This site on a NUDIX domain-containing protein from the Terrabacteria group poses a problem of mixed chemistry. Isoleucines and aromatic rings, mostly on strands, lie close to polar side chains and charges of both signs. A binder has to cover the greasy surface without stranding those charges away from water or a partner.

Target sequence: MDKRISSRAIIIENDQLLAFFRRKVKDGITKEYYAIPGGGLETGESINDNVKRELKEELNVDINILGYVGKAEDDTSITYYFHCEIISGIPVLSGEEKDRANDNNYYKIIYLPMEKIDNYGFYNKDLILKAYNKEYILLND

The starting binder is a helical miniprotein of 71 residues: MSKESKEYERKFTEIMKAAKRAKSLEEIDEIRKKYEELKEVAKKHSKNPDTAKLAKIALEAIEEKKAKLSQ

Structure prediction before any mutation:
């Protein structure tokens, strides 16, 4: 069975990580968490175009990819992480993310101080730190 | 970004996907040959670092699958 492939953009400005704060309420249970922008690879799309498209759709920004940081893999999915920078636009909720926001499904763009990185609950904190410290490799020929 | 660079990025992405699906060392060897040919062609026609990022991802997938199938 083929795993779902997705990409995420790690963007850090002024020592703060660009993320979503999300709150979901279902059956009286509230879940709150932080997430890195990104999403699933579409048919015929390169992984690089995947992350650029998702940032445009979710935040209405154009980005450059500064480097490939690494990947995270579980039984059902593979997620590729890129260190990115915004080259135009100011992040705003847009597209499906804006249309879905309500009392039971709340979304907020947030910049999280990197000095508190241990406190946010990120599964792949190590990849975020690699991007922050620029500890990633470009292939050279 | 040129249209050629985006085409190479798409081709490396397809190599990565093929490597993830491979079921034998023979299949991986064939994919590796295609990877090496594409890498040489892309190097001659593009110095775009974004293409190189995808080449790295494709190679990573090939090497990981080869290791897994060799166990």
């Amino acid at each position: 069975m083929d795993k779902r492939i997705s990409s995420r953009a790690i963007i850090i400005e002024n020592d703060q990580l660009l993320a979503f704060f999300r709150r979901k309420v279902k059956d009286g249970i509230t879940k709150e968490y932080y997430a890195i922008p990104g999403g699933g690879l579409e048919t015929g799309e390169s992984i690089n175009d995947n992350v650029k498209r998702e940032l445009k759709e979710e935040l209405n920004v154009d980005i450059n990819i500064l480097g490939y940081v690494g990947k995270a893999e579980d039984d059902t999915s593979i997620t590729y992480y890129f260190h990115c920078e915004i080259i135009s636009g100011i992040p705003v909720l847009s597209g499906e993310e804006k249309d879905r926001a309500n009392d039971n499904n709340y979304y907020k763009i947030i910049y999280l101080p990197m000095e508190k990185i241990d406190n946010y609950g990120f599964y792949n904190k190590d990849l975020i730190l690699k991007a922050y410290n620029k500890e990633y490799i470009l292939l050279n020929d | 970004m040129s249209k050629e660079s985006k085409e190479y990025e798409r081709k490396f992405t397809e190599i990565m996907k093929a490597a993830k699906r491979a079921k034998s060392l023979e299949e991986i060897d064939e994919i590796r040959k295609k990877y090496e040919e594409l890498k040489e062609v892309a190097k001659k026609h593009s110095k775009n670092p974004d293409t190189a990022k995808l080449a790295k991802i494709a190679l990573e997938a090939i090497e990981e699958k080869k290791a897994k199938l060799s166990q």

It meets the target mainly through helices 1 and 3. Nothing here is measured at the bench: every structure and every effect is a model's prediction.

## Mutant 1: Asp50 to Glu

In binder helix 3, Asp50 makes a salt bridge with target Lys52 and a backbone hydrogen bond to target Asn48. Changing it to Glu leaves predicted affinity about the same. Glu50 keeps both interactions, which suggests there is room for a longer acid. The starting design stays in place.

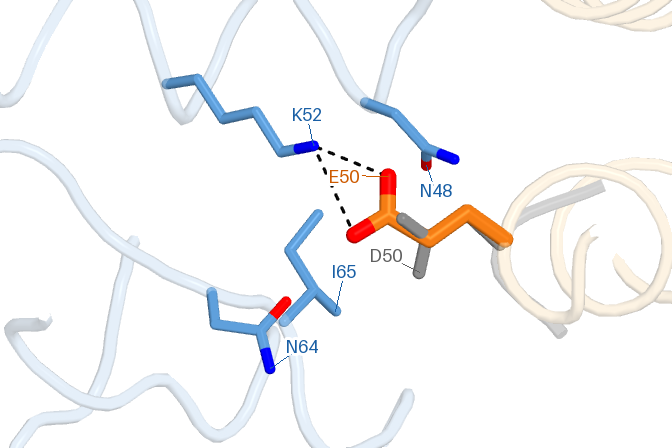
Asp50 to Glu, with the old side chain in gray, the new one in orange, and target residues including Asn48 and Lys52 in blue. Each close-up shows one of several predicted models, with close polar atoms joined by dashes; only those that persist from model to model count as bonds in the text.

## Mutant 2: Ile57 to Lys

Ile57, also in binder helix 3, rests against target Ile47, Tyr68, Tyr80 and Phe82. With Lys there, the design is predicted to bind far worse, and the model cannot place it reliably. The likely cost is burying a charge in a hydrophobic patch. Ile57 stays.

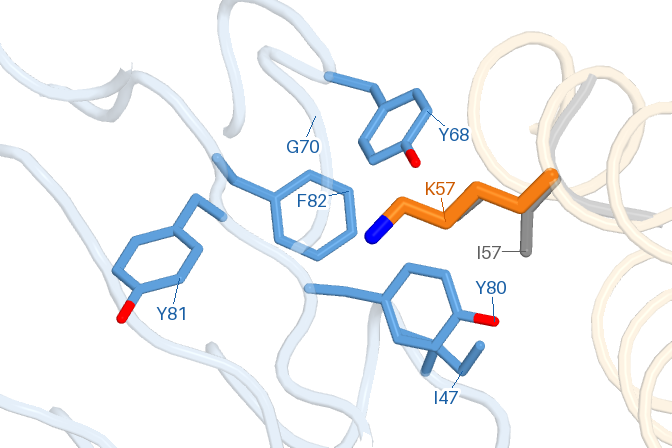
Ile57 to Lys, overlaid on the earlier pose, with target Ile47, Tyr68, Tyr80 and Phe82.

## Mutant 3: Glu64 to Ser

Further along helix 3, binder Glu64 pairs with target Lys71 while sitting near the like charge of target Glu73. The Ser mutant is far less likely to bind, by the model, and is set aside. No dependable structure results, but losing the salt bridge probably outweighs any relief from repulsion.

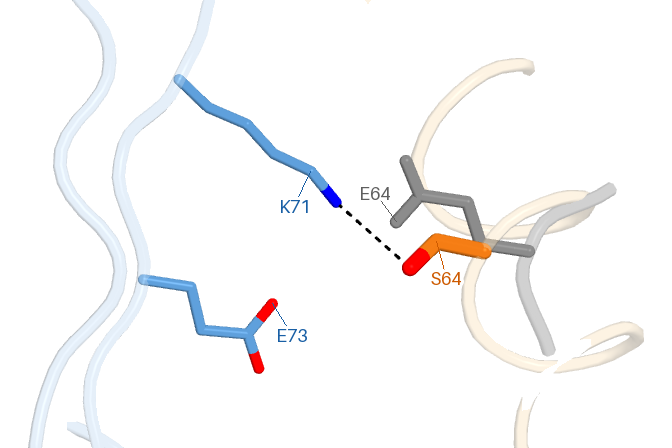
Glu64 to Ser, beside target Lys71 and Glu73.

## Mutant 4: Glu64 to Met

Met puts a longer uncharged side chain where binder Glu64 faces target Lys71 and Glu73. Predicted affinity decreases sharply, and the binding geometry is uncertain. Length apparently cannot stand in for the carboxylate, so Glu64 remains.

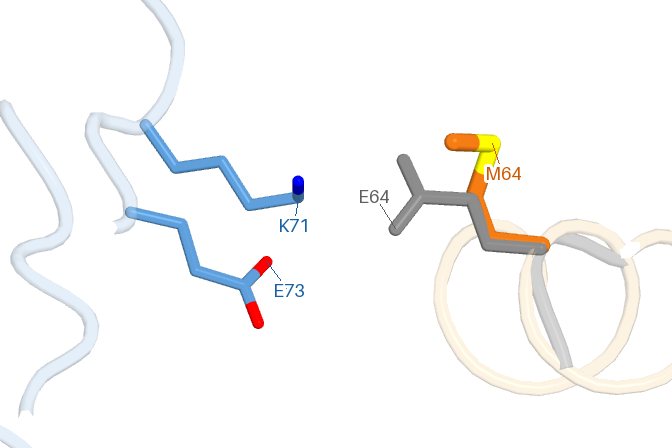
Glu64 to Met, superimposed on the earlier pose near target Lys71 and Glu73.

## Mutant 5: Glu64 to Lys

This replacement reverses the charge of binder Glu64, the partner of target Lys71 and neighbor of target Glu73. The mutant is predicted to bind far worse and is dropped. Lys could in principle pair with Glu73, but no convincing complex forms. Lys71 seems to be the charge that this position must complement.

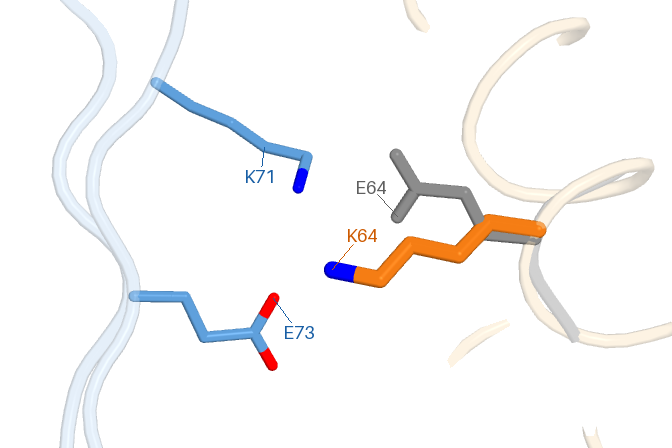
Glu64 to Lys, laid over the earlier pose with target Lys71 and Glu73.

## Mutant 6: Glu9 to Gln

In binder helix 1, Glu9 lies against target Asn48, close to the negative charge of target Asp49. Gln keeps the shape and removes the charge. By the model, binding becomes far less likely, with no settled placement. The original contacts do not explain this, since removing a repulsion would ordinarily help. Glu9 is retained.

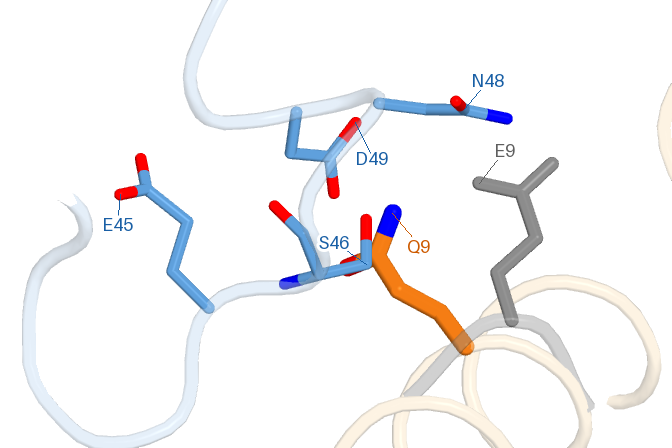
Glu9 to Gln, overlaid on the earlier pose by target Ser46, Asn48 and Asp49.

## Mutant 7: Lys20 to Trp

Lys20, in binder helix 1, touches target Ile78 and forms a salt bridge with target Glu73, but also lies near target Lys71. With Trp in its place, predicted affinity decreases. The new contacts are too uncertain to read, though the large, rigid ring may fit poorly here. The replacement is not kept.

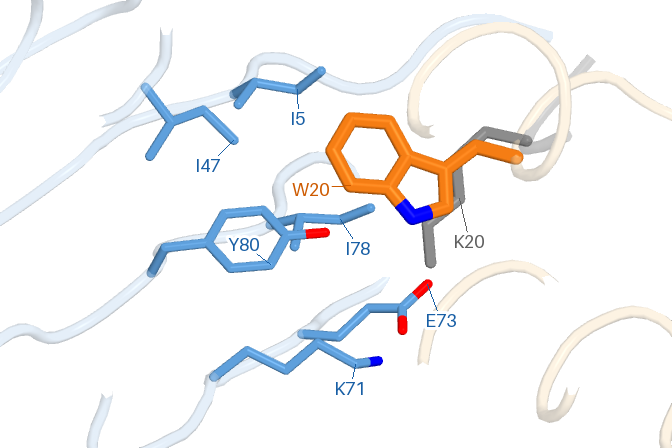
Lys20 to Trp, among target Ile5, Lys71, Glu73 and Ile78.

## Mutant 8: Lys43 to Glu

From binder helix 2, Lys43 reaches Asp141, the target's last residue. The Glu mutant is predicted to bind worse, and its position on the target is unresolved. An acid next to an acidic chain end would plausibly be repelled. Lys43 stays.

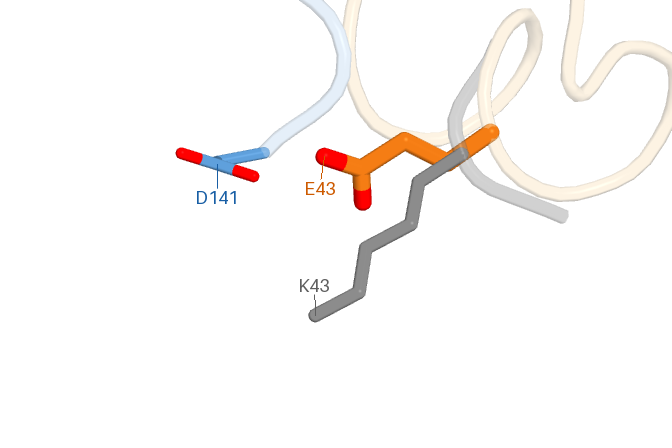
Lys43 to Glu, next to target Asp141.

## Mutant 9: Glu9 to Arg

Arg brings a positive charge to where binder Glu9 meets target Asn48 and approaches target Asp49. Predicted affinity decreases steeply, and the mutant is discarded. A salt bridge with Asp49 looks reasonable on paper, yet the model finds no trustworthy arrangement. Simple charge matching does not seem to govern this position.

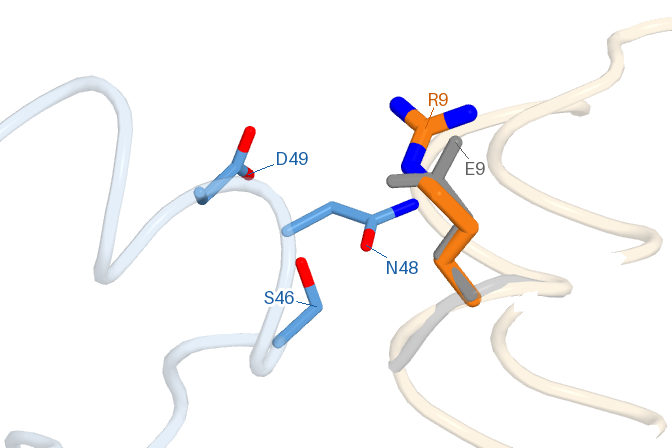
Glu9 to Arg, placed on the earlier pose with target Ser46, Asn48 and Asp49.

## Mutant 10: Leu54 to Lys

Leu54, in binder helix 3, covers target Ile47 and Asn48. Lys makes the design far less likely to bind, by the model, and leaves its docking in doubt. As at position 57, a charge probably sits badly against nonpolar Ile47. The starting sequence remains the best design so far.

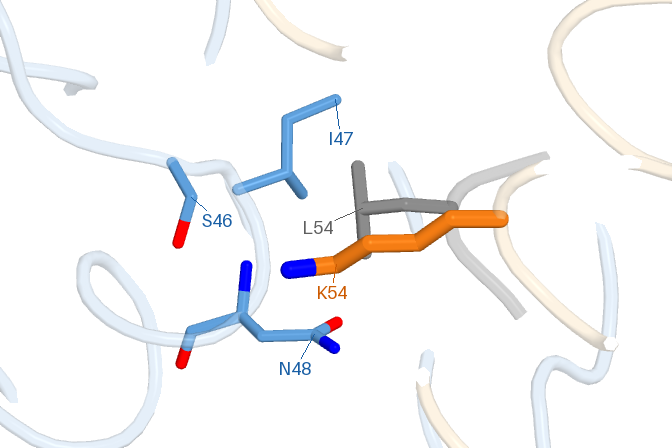
Leu54 to Lys, superimposed on the earlier pose at target Ser46, Ile47 and Asn48.

## Mutant 11: Lys20 to Leu

Leu replaces binder Lys20, which touches target Ile78 and sits near both Lys71 and Glu73 of the target. This mutant is predicted to bind better and becomes the best design so far.

Leu20 nestles against target Ile5 and Ile78, while binder Met16 shifts from target Ile47 to Tyr80. The salt bridge with Glu73 is gone, but so is the repulsion from Lys71. Given the result with Trp, the spot appears to suit a hydrophobic side chain of moderate size.

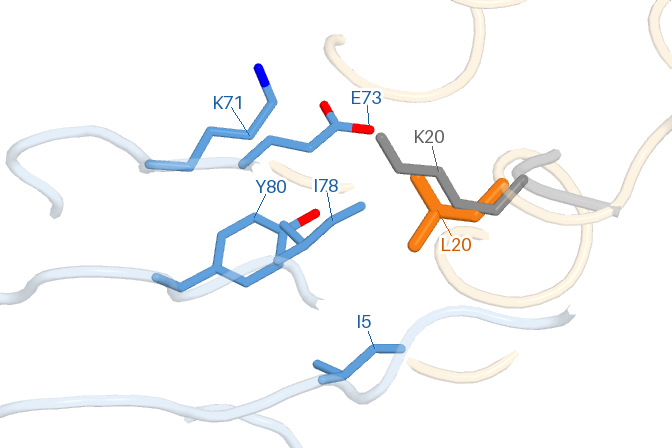
Lys20 to Leu, with target Ile5, Lys71, Glu73 and Ile78.

## Mutant 12: Glu9 to Asn

In the Leu20 design, binder Glu9 is still near target Asp49 but no longer lies against Asn48. Replacing it with the shorter, neutral Asn brings a large decrease in predicted affinity. There is no reliable complex to show why, and Glu9 is kept.

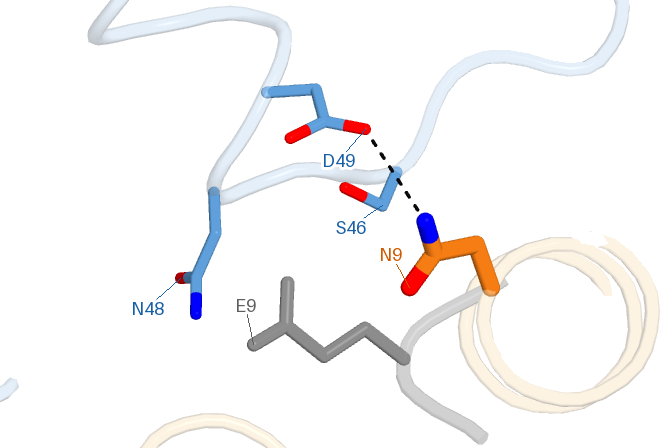
Glu9 to Asn, near target Ser46, Asn48 and Asp49.

## Mutant 13: Lys56 to Leu

With Leu20 in place, Lys56 of binder helix 3 contacts Asn140 near the target's C-terminus. Predicted affinity increases when it becomes Leu. The new side chain lies against target loop residues Ile137 and Leu139, and binder Pro49 picks up a contact with target Asp141. Leu likely helps by shielding these nonpolar loop residues from water. The best design so far now carries Leu20 and Leu56.

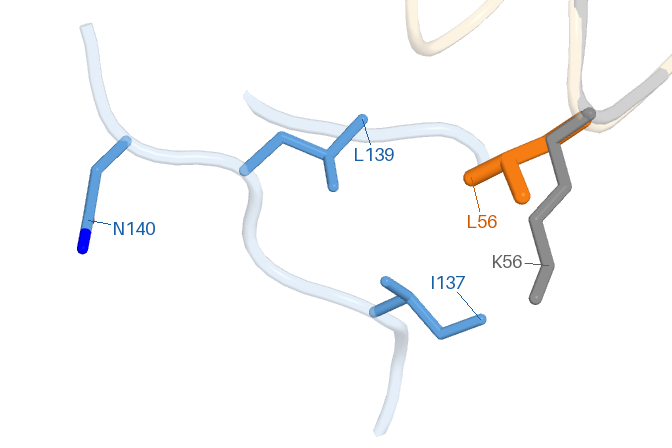
Lys56 to Leu, alongside target Ile137, Leu139 and Asn140.

## Mutant 14: Glu9 to Asn, with Leu56

In this background, binder Glu9 again touches target Asn48 and remains near target Asp49. The Asn mutant is predicted to bind about equally well and is not carried forward.

Asn9 only grazes target Ser46 and Asn48. Binder Met16 and Asp50 gain contact with target Ile47 and Asn48, respectively, while binder Lys6 loses its salt bridge to target Asp49 and binder Leu20 leaves target Ile5. The contrast with mutant 12 suggests that Leu56 helps the interface absorb this replacement.

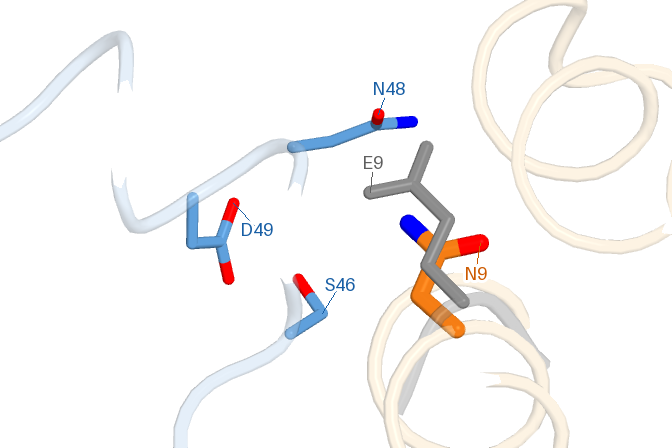
Glu9 to Asn in the Leu56 design, with target Ser46, Asn48 and Asp49.

## Mutant 15: Asp50 to Ser

Ser removes the charge of binder Asp50, which pairs with target Lys52 and makes a backbone hydrogen bond to target Asn48. By the model, binding is about as likely as before. The backbone bond survives, while the salt bridge disappears, as does the contact of binder Lys53 with target Ile65. This salt bridge therefore seems to contribute little. The best design so far keeps Asp50.

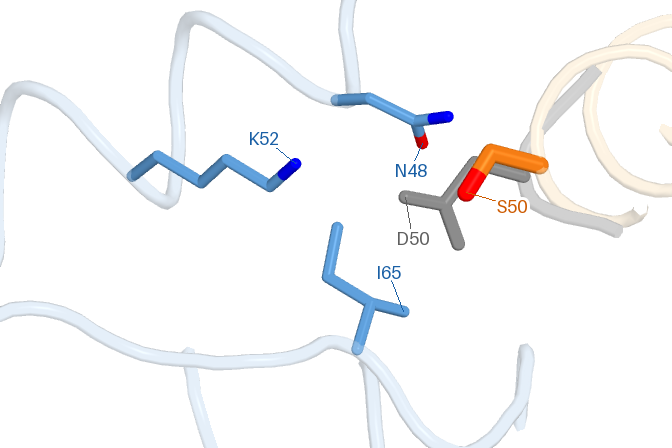
Asp50 to Ser, by target Asn48, Lys52 and Ile65.

## Mutant 16: Glu9 to Val

A branched, nonpolar Val takes the place of binder Glu9 beside target Asn48 and Asp49. The design is predicted to bind far worse, with no well-defined docking, and is dropped. Val is a poor helix former, which may contribute, but the contacts offer no single explanation for the results at this position.

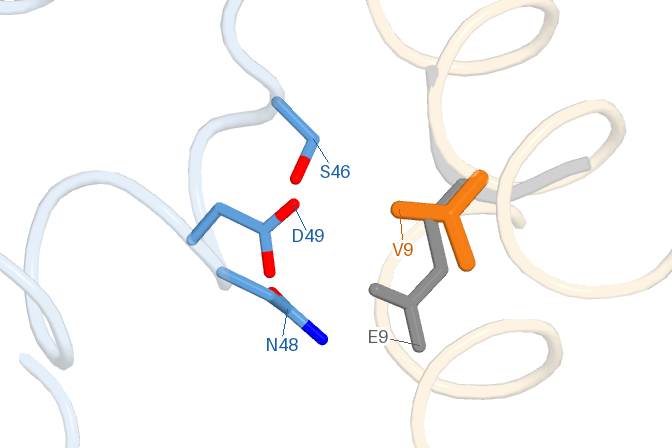
Glu9 to Val, facing target Ser46, Asn48 and Asp49.

## Mutant 17: Glu64 to Met, with Leu20 and Leu56

Binder Glu64 still forms its salt bridge with target Lys71 in the best design so far. Met makes binding far less likely, by the model. This time the complex can be read: Met64 leans on Lys71, and binder Pro49 loses touch with target Asp141. Contact with Lys71 appears insufficient without the opposite charge, so Glu64 stays.

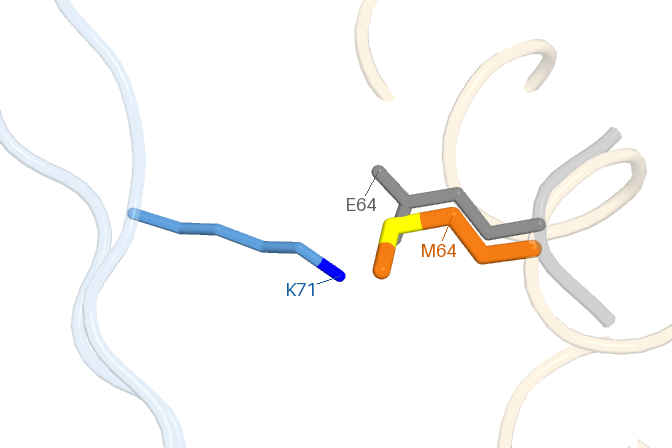
Glu64 to Met, next to target Lys71.

## Mutant 18: Lys53 to Ile

Lys53, in binder helix 3, stretches across target Ile65, Leu66, Gly67 and Leu139, with no salt bridge of its own. On changing it to Ile, predicted affinity increases greatly, and the replacement is kept.

Ile53 holds on to target Ile65 and reaches the rings of Tyr68 and Phe82. Binder Asp50 now rests against target Asn48, exchanging its backbone hydrogen bond for one from the side chain, and binder Pro49 parts from target Asp141. The gain probably comes from removing an unpaired charge and extending the hydrophobic cluster around binder Ile57, one helical turn away.

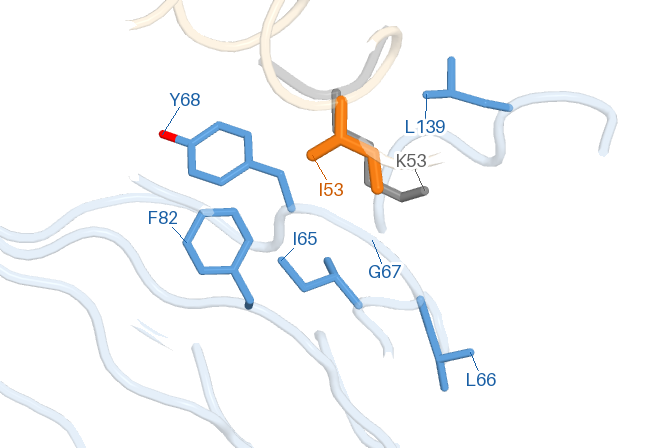
Lys53 to Ile, among target Ile65, Gly67, Tyr68, Phe82 and Leu139.

## The best design overall

Mutant 18 ranks highest and is predicted to bind far better than the start. It combines Lys20 to Leu, Lys56 to Leu and Lys53 to Ile.

Final sequence: MSKESKEYERKFTEIMKAALRAKSLEEIDEIRKKYEELKEVAKKHSKNPDTAILALIALEAIEEKKAKLSQ

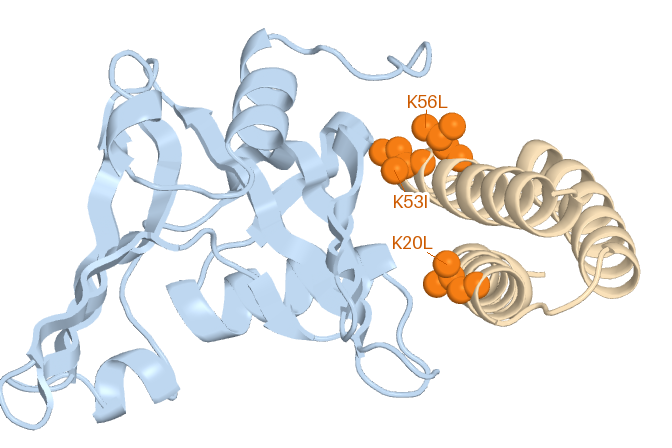
The whole final complex, with the target in pale blue, the binder in pale orange, and binder Leu20, Ile53 and Leu56 as orange spheres.

## What this target wants

The predictions favor an aliphatic face on binder helix 3. Ile53 and Ile57 cover the target's Ile65, Tyr68, Tyr80 and Phe82, flanked by binder Leu54 on target Ile47 and binder Leu56 on target Tyr68 and Ile137. From helix 1, Met16 and Leu20 extend this cover to target Ile5 and Ile78. Lys fares worse than Leu or Ile at binder positions 20, 53, 54, 56 and 57, and bulky Trp is disfavored at 20.

Around that core, the predictions favor an acid at binder position 64 to pair with target Lys71, and Lys over Glu at binder position 43. Binder position 50 tolerates Asp, Glu or Ser. Glu is the safest choice at binder position 9, for unclear reasons: Gln, Arg and Val are strongly disfavored, and Asn is tolerated only in the design with Leu56. Binder Thr13 and Glu60 add hydrogen bonds to the target's Ile47 backbone and Tyr68, though, like Met16, they are untested. Overall, the model prefers medium-sized hydrophobic side chains over the target's nonpolar surface, with charges kept off that patch and the salt bridge to target Lys71 intact.